The target is a MarR family transcriptional regulator from Comamonadaceae.

Target sequence: MTNIESIQKLIPITENALKVRDWERSNLPIEQSALALDLFLVIAYNTIKSKPLTLKLLFHTIDFSEAGIRKHLKRLLADGWCSLEGAEHDKRLRLVVAQPKMLNALTNYSEILKDAFGNKAQTV

Starting minibinder sequence: DDEVRELRRLVRSADFSPEDRDIFEDFLDLLEEVESVFAGSDSPEARQLYYLLLRYFRLYLFFAILENS

Computed backbone of the complex, before any changes:
Amino acid sequence: MTNIESIQKLIPITENALKVRDWERSNLPIEQSALALDLFLVIAYNTIKSKPLTLKLLFHTIDFSEAGIRKHLKRLLADGWCSLEGAEHDKRLRLVVAQPKMLNALTNYSEILKDAFGNKAQTV
Amino acid sequence: DDEVRELRRLVRSADFSPEDRDIFEDFLDLLEEVESVFAGSDSPEARQLYYLLLRYFRLYLFFAILENS
């Protein structure tokens, strides 16, 4: 197979990947940051599993600096993506909980990824 | 590639339906094909595509695990 033929076979999957990236830029608070994406996903995942994290555990879970995590978390809180909520058994513990805005965005993200890379993307 | 190998191990160890597992295995095969293209051509564009697709595979897998839990 020639190098040109190999590249041409990748055009449909490339177009789908760029569509997802355009959607990300318009709809998610991740600013092309691996830290921001990890933070977004970790908060949402643990809320969905009904085991939201304390701030302490969040800092231990995300492999980035505490300063970087705090910067992005402050923005997520200010823009209503998540909230700090008191733990039921210890009100001094603050749990980072995804708000409906974050969960709705994740539902849409999952759907666009399935549309771009589901059975149709894999058969090309 | 070590990343694709690790992900394939994860897919095979997770409790996915046979249909979902086939989708993920096919996507991993595609990632290997893309990797082969950039290794053979030393193309920065092909390398960027590989890492973008790898990122989206990880996200797709993440959502599939969430749905199974």

All structures here are computed, so every effect on binding is a prediction rather than a measurement.

## Round 1: L52E, Y56M, L59F

Under L52E, Y56M and L59F, all in binder helix 3, predicted affinity moves sharply downward. Glu52 forms salt bridges with target Arg21 and Arg25, and Phe59 adds target Ile30 to leucine's contacts. Met56 keeps most of tyrosine's packing but loses its hydrogen bonds to target Glu24 and the Arg21 backbone. That polar loss may matter, although no substitution is tested alone. The starting design stays.

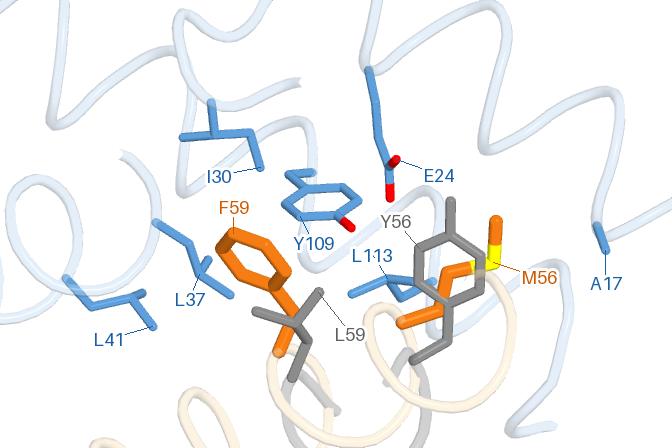
Y56M and L59F near target Glu24, Ile30 and Leu41, with old side chains gray, new ones orange and target residues blue. Each close-up shows one of several predicted models, with close polar atoms joined by dashes; some don't hold up in repeat predictions, and the text doesn't count them.

## Round 2: F24R, Y56L, F63Y

F24R, Y56L and F63Y are expected to weaken binding greatly. The variant cannot be placed reliably on the target, so only the old contacts offer clues. Binder Phe24 has no steady partner to lose. Leu56 cannot make tyrosine's side-chain hydrogen bonds, and Tyr63 would bring a hydroxyl into the largely nonpolar patch around target Leu106, Tyr109 and Leu113.

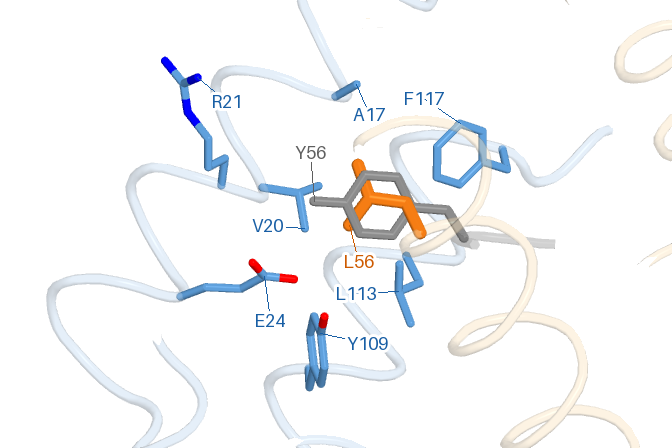
Y56L with target Val20, Arg21, Glu24 and Phe117.

## Round 3: L30Q, L66I

Were the binder to take on L30Q and L66I, the predicted result would be an improvement in binding. Gln30, in helix 2, rests against target Ile13 as leucine did. Ile66, in helix 3, keeps target Tyr45 but loses Ile48. Elsewhere, binder Glu33 and Val37 gain target Leu10, while some other packing is lost. The contacts give no clear explanation. Both substitutions carry forward.

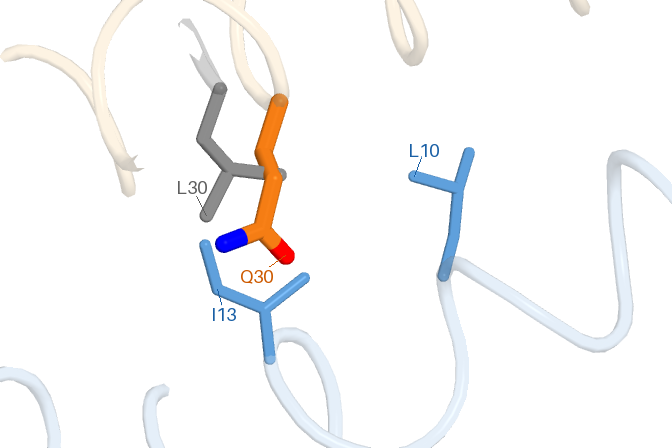
L30Q beside target Leu10 and Ile13.

## Round 4: Q30M, L53F

Against the target, the Q30M and L53F form is predicted to perform far worse than the best design so far. Met30 still meets target Ile13, and Phe53 spreads from Ile13 to Thr14 and Ala17. Binder Glu33, Val37 and Tyr60 each lose some packing, so the larger ring may be pushing the helices out of their fit.

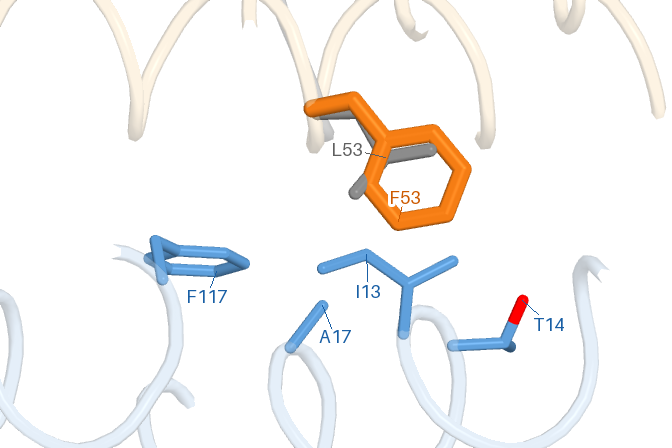
L53F with target Ile13, Thr14, Ala17 and Phe117.

## Round 5: I23T, V34I, S69L

I23T, V34I and S69L appear detrimental to modelled binding. Thr23 adds a hydrogen bond to target Asn119, Ile34 keeps target Leu10, and the terminal Leu69 only grazes target Tyr45 and Lys49. Meanwhile, binder Glu33 and Val37 come away from Leu10, perhaps because the bulkier Ile34 crowds this stretch of helix 2.

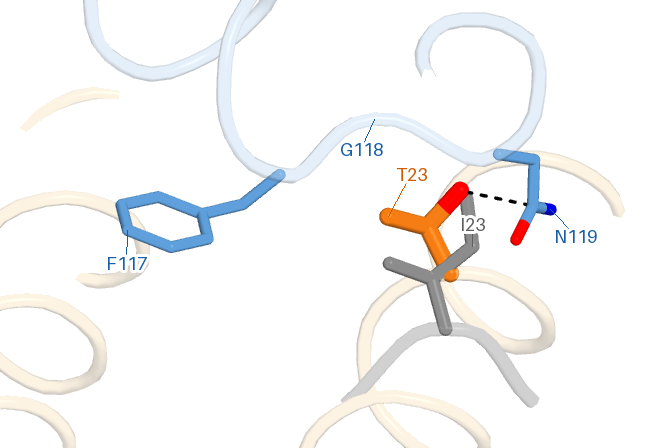
I23T beside target Phe117, Gly118 and Asn119.

## Round 6: D26S, V37I, A46V

Under D26S, V37I and A46V, computed affinity hardly moves. Binder positions 26 and 46 make no lasting target contact before or after, which fits a neutral result. Ile37 retains target Ser6 and Leu10 but loses Ile7, so its extra carbon brings no evident benefit. The round 3 design stays.

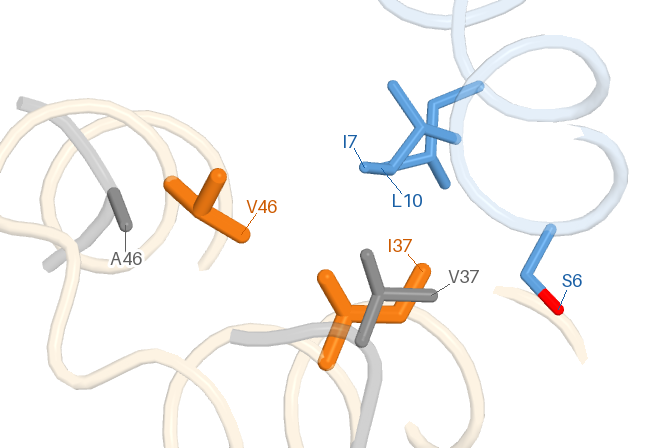
V37I and A46V with target Ser6, Ile7 and Leu10.

## Round 7: L53V, Y56W

L53V and Y56W are expected to weaken binding severely, and no dependable bound structure emerges. The shorter Val53 may fail to reach target Ile13, and valine is less suited to a helix than leucine. Trp56 is bulkier than tyrosine and lacks its hydroxyl, plausibly a poor match beside target Arg21 and Glu24.

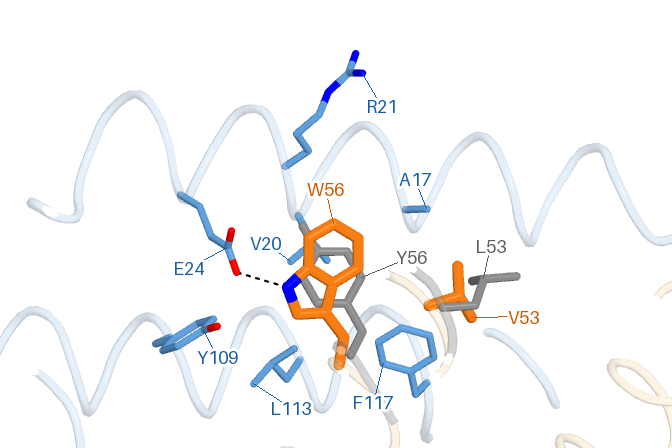
Y56W and L53V with target Ala17, Arg21, Glu24 and Phe117.

## Round 8: F27I, L52P

Were the binder to take on F27I and L52P, the result would be a large loss of predicted binding. Ile27 keeps target Phe117 but gives up the ring's contact with Ile13. Leu52 only brushes target Ala17, so Pro52 has little contact to lose. However, proline lacks the backbone NH that a helix needs, and distortion could explain why nearby binder Tyr56 loses its hydrogen bond to the target's Arg21 backbone.

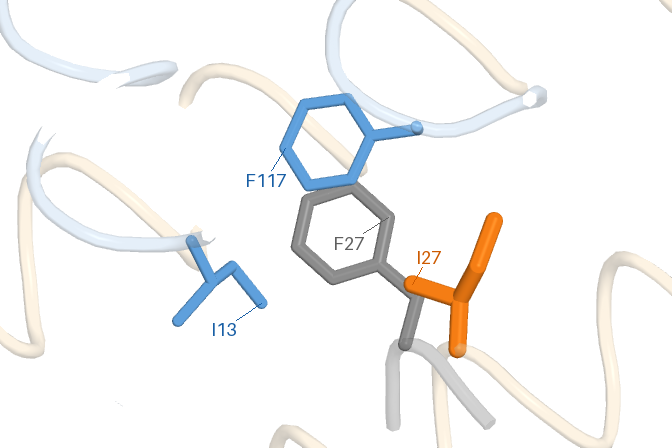
F27I with target Ile13 and Phe117.

## Round 9: I23T, L52V, Y60D

The I23T, L52V and Y60D form is predicted to bind far worse than the best design so far. Thr23 gains a hydrogen bond to the backbone of target Gly118, and Val52 loses a marginal contact. The larger change is at binder position 60. Tyrosine covers target Leu113, Lys114, Phe117 and Gly118, whereas aspartate reaches only Leu113. Trading broad packing for a charge against leucine is probably costly.

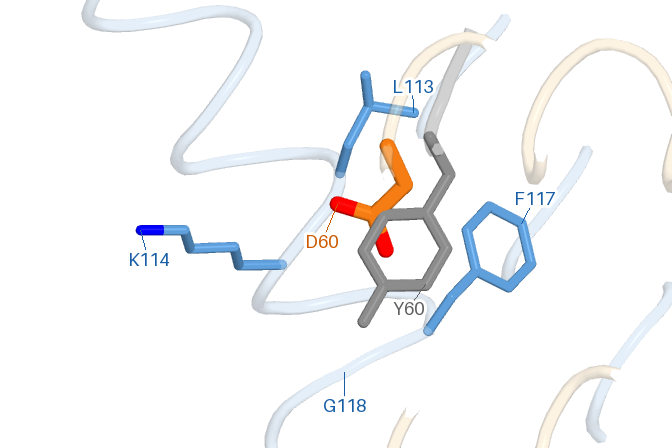
Y60D with target Leu113, Lys114, Phe117 and Gly118.

## Round 10: D26S, F63L, S69L

D26S, F63L and S69L appear beneficial to predicted binding. Previously unengaged positions join the interface: Ser26 hydrogen-bonds to the backbone of target Phe117, and Leu69 lies against target Tyr45 and Ile48. Leu63 keeps target Leu106, Tyr109 and Ser110 while releasing Leu113, and binder Gln30 also bonds to the Phe117 backbone.

D26S and S69L made no such firm contacts in rounds 6 and 5. The smaller Leu63 may let the binder settle differently, but its effect is not isolated. All three substitutions carry forward.

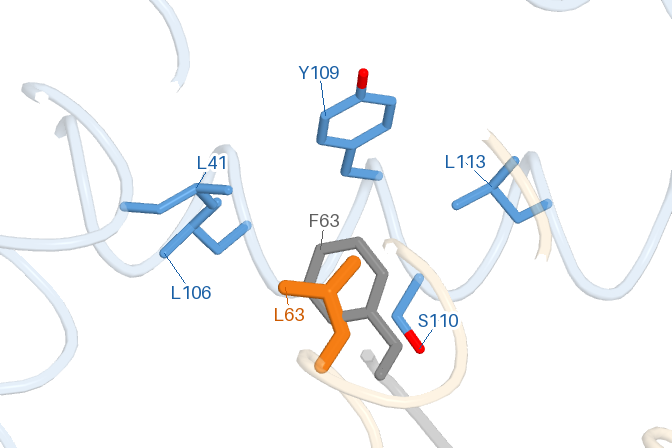
F63L among target Leu106, Tyr109, Ser110 and Leu113.

## Round 11: E19L, E33F, A46I

Under E19L, E33F and A46I, modelled affinity stays about level. Phe33 covers target Ser6, Lys9, Leu10 and Ile13, where glutamate made only glancing contact. Ile46 also meets Leu10, while Leu19 has no steady partner. Binder Val34 and Val37 lose Leu10, so the new packing may simply replace the old. None of the substitutions is kept.

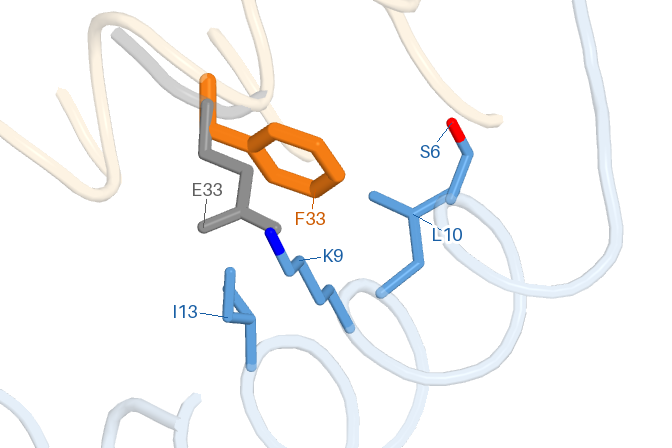
E33F with target Ser6, Lys9, Leu10 and Ile13.

## Round 12: D22P, V37P, L63R

D22P, V37P and L63R are expected to weaken binding drastically. The complex is too uncertain to read new contacts from, but chemistry suggests causes. Both prolines fall in binder helix 2 and may disrupt it. Arg63 would put a long, charged side chain where leucine sits against target Leu106 and Tyr109.

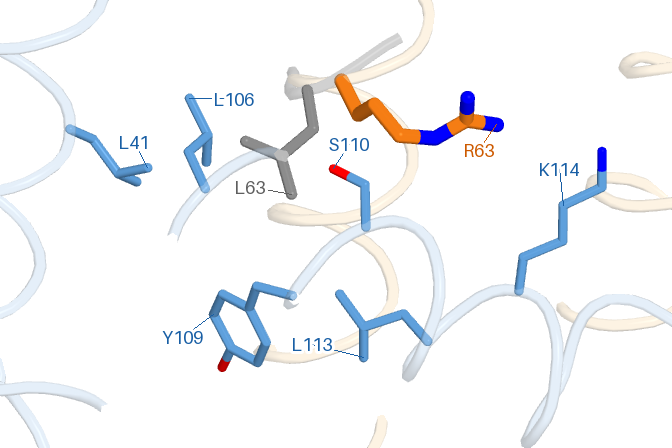
L63R with target Leu41, Leu106, Tyr109 and Ser110.

## Round 13: F27L, V34I, L49M

Were the binder to take on F27L, V34I and L49M, the computed result would be a loss of binding. Leu27 retains target Phe117, Ile34 loses target Ile13, and Met49 shifts from target Leu10 to Thr14 and Leu18. Binder Ser26 also loses its hydrogen bond to the Phe117 backbone, which may contribute to the decline.

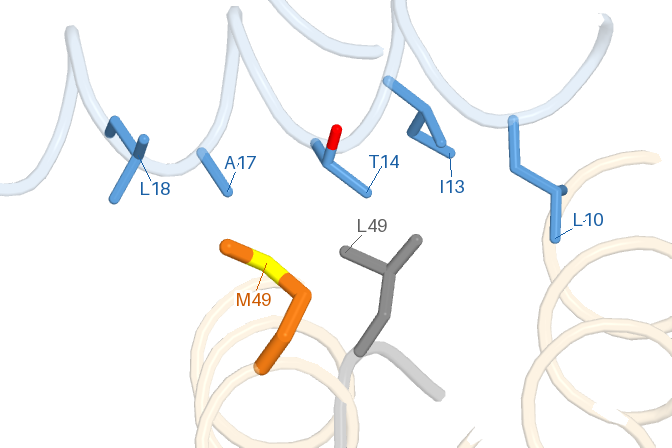
L49M with target Leu10, Thr14 and Leu18.

## Round 14: D22Y, F27Y, Y60I

Against the target, the D22Y, F27Y and Y60I form is predicted to fare much worse than the best design so far. Tyr22 finds no stable partner, and Tyr27 stays on target Phe117. Ile60 keeps target Leu113 but loses Ser110 and Lys114, and the hydrogen bond from binder Ser26 disappears. Together with round 9, this suggests that position 60 benefits from tyrosine's reach.

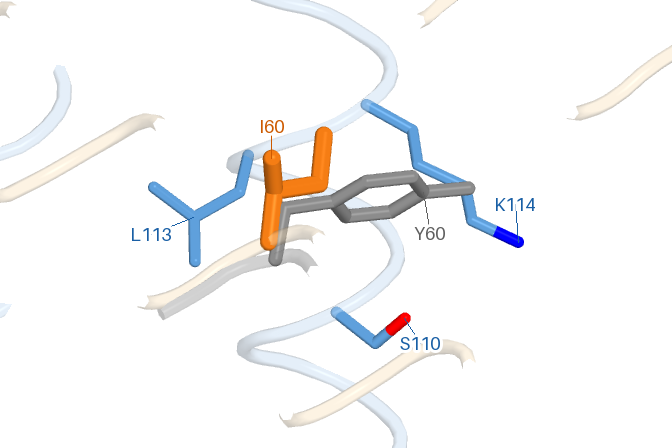
Y60I beside target Ser110, Leu113 and Lys114.

## Round 15: S26L, E33L, V34Y

S26L, E33L and V34Y, all in helix 2, appear strongly detrimental to predicted binding. Leu26 touches target Asn119 and Lys120 but has no hydroxyl to bond with the Phe117 backbone. Leu33 packs against target Lys9 and Leu10, while Tyr34 loses target Ile13. The missing hydrogen bond and the added bulk at position 34 are both plausible causes.

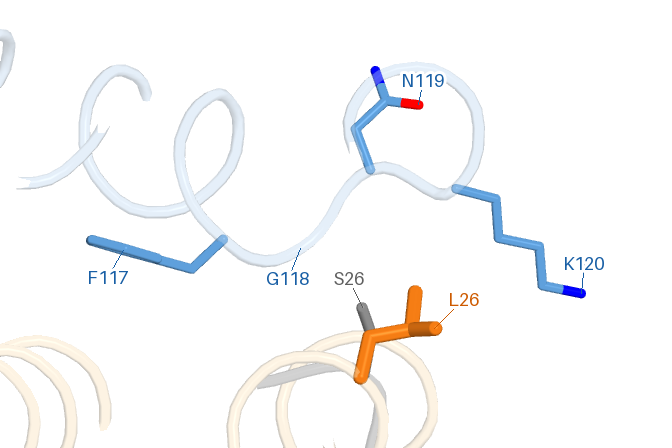
S26L with target Phe117, Gly118, Asn119 and Lys120.

## Round 16: L52T, Y56D, I66M

Under L52T, Y56D and I66M, predicted affinity moves upward. Asp56 gives up tyrosine's packing on target Val20 and its hydrogen bond to Glu24, but forms a salt bridge with Arg21 and still touches Leu113 and Phe117. It lies near the like charge of Glu24, a cost perhaps offset by a salt bridge from binder Arg55 to that glutamate.

Met66 adds target Ala44 to the Tyr45 and Ile48 contacts, while Thr52 only skims target Arg21. Charge pairing and methionine's longer reach may both help. All three substitutions carry forward.

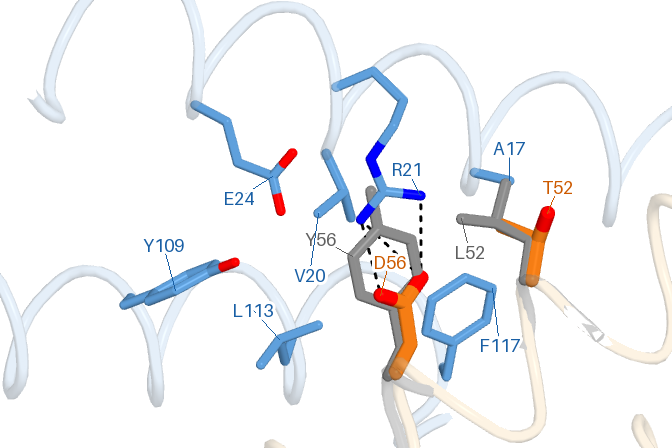
Y56D and L52T with target Arg21, Glu24, Leu113 and Phe117.

## Round 17: I23N, S26E, F62L

I23N, S26E and F62L are expected to leave binding about as it is. Glu26 loses serine's hydrogen bond to the target's Phe117 backbone, while Asn23 gains one to the Asn119 backbone, possibly compensating. Leu62 loses target Tyr45 and scarcely reaches Leu41, with no evident net penalty. These substitutions are not kept.

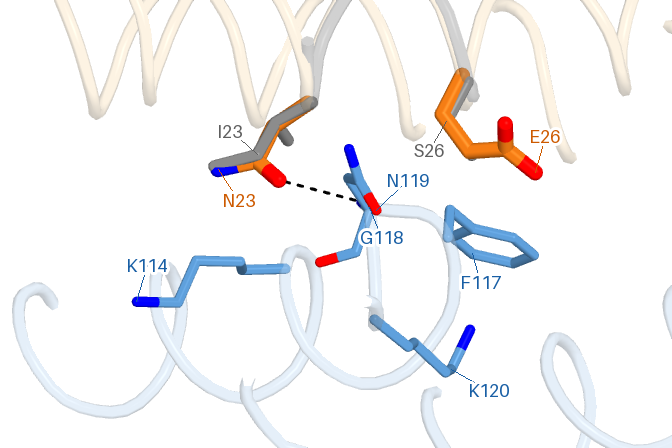
I23N and S26E with target Lys114, Phe117, Gly118 and Asn119.

## The final design

The best design overall comes from round 16 and is predicted to bind far better than the start, with a confidently modelled interface. It carries D26S, L30Q, L52T, Y56D, F63L, L66M (by way of isoleucine) and S69L.

Final sequence: DDEVRELRRLVRSADFSPEDRDIFESFLDQLEEVESVFAGSDSPEARQLYYTLLRDFRLYLFLAIMENL

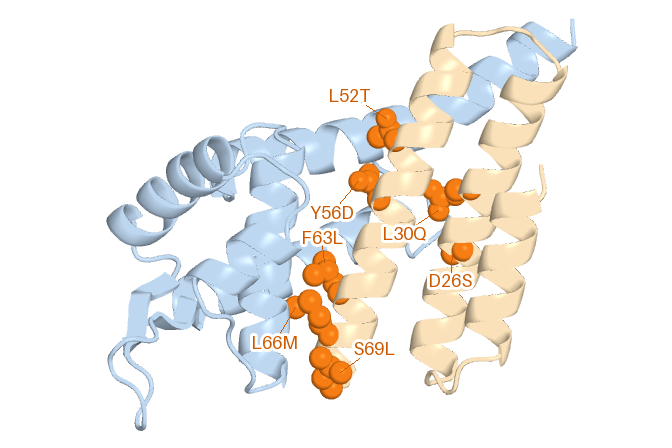
The final complex, with the target pale blue, the binder pale orange and side chains that differ from the start as orange spheres.

## What this target wants

Along binder helix 3 and the tail, the predictions favor nonpolar side chains of moderate size. Leu59 and Leu63 cover the target patch around Leu41, Leu106 and Tyr109, while Met66 and Leu69 meet target Tyr45 and Ile48. Position 60 seems to prefer a broad tyrosine across target Leu113 and Lys114. Near target Arg21 and Glu24, polar partners are favored, here binder Asp56 and Arg55. Tyrosine also serves at 56, whereas methionine, leucine and tryptophan occur only in designs predicted to be much weaker.

On helix 2, the predictions favor hydrogen bonds to the target backbone around Phe117, supplied by binder Ser26 and Gln30, with Phe27 packing alongside. The target's Leu10 and Ile13 are served by aliphatic side chains from both binder helices: Val34, Val37, Leu49 and Leu53.

The predictions argue against prolines within the helices, charges at binder positions 60 and 63, and extra bulk at 34 and 53. Because every round combines substitutions, each of these preferences remains an inference.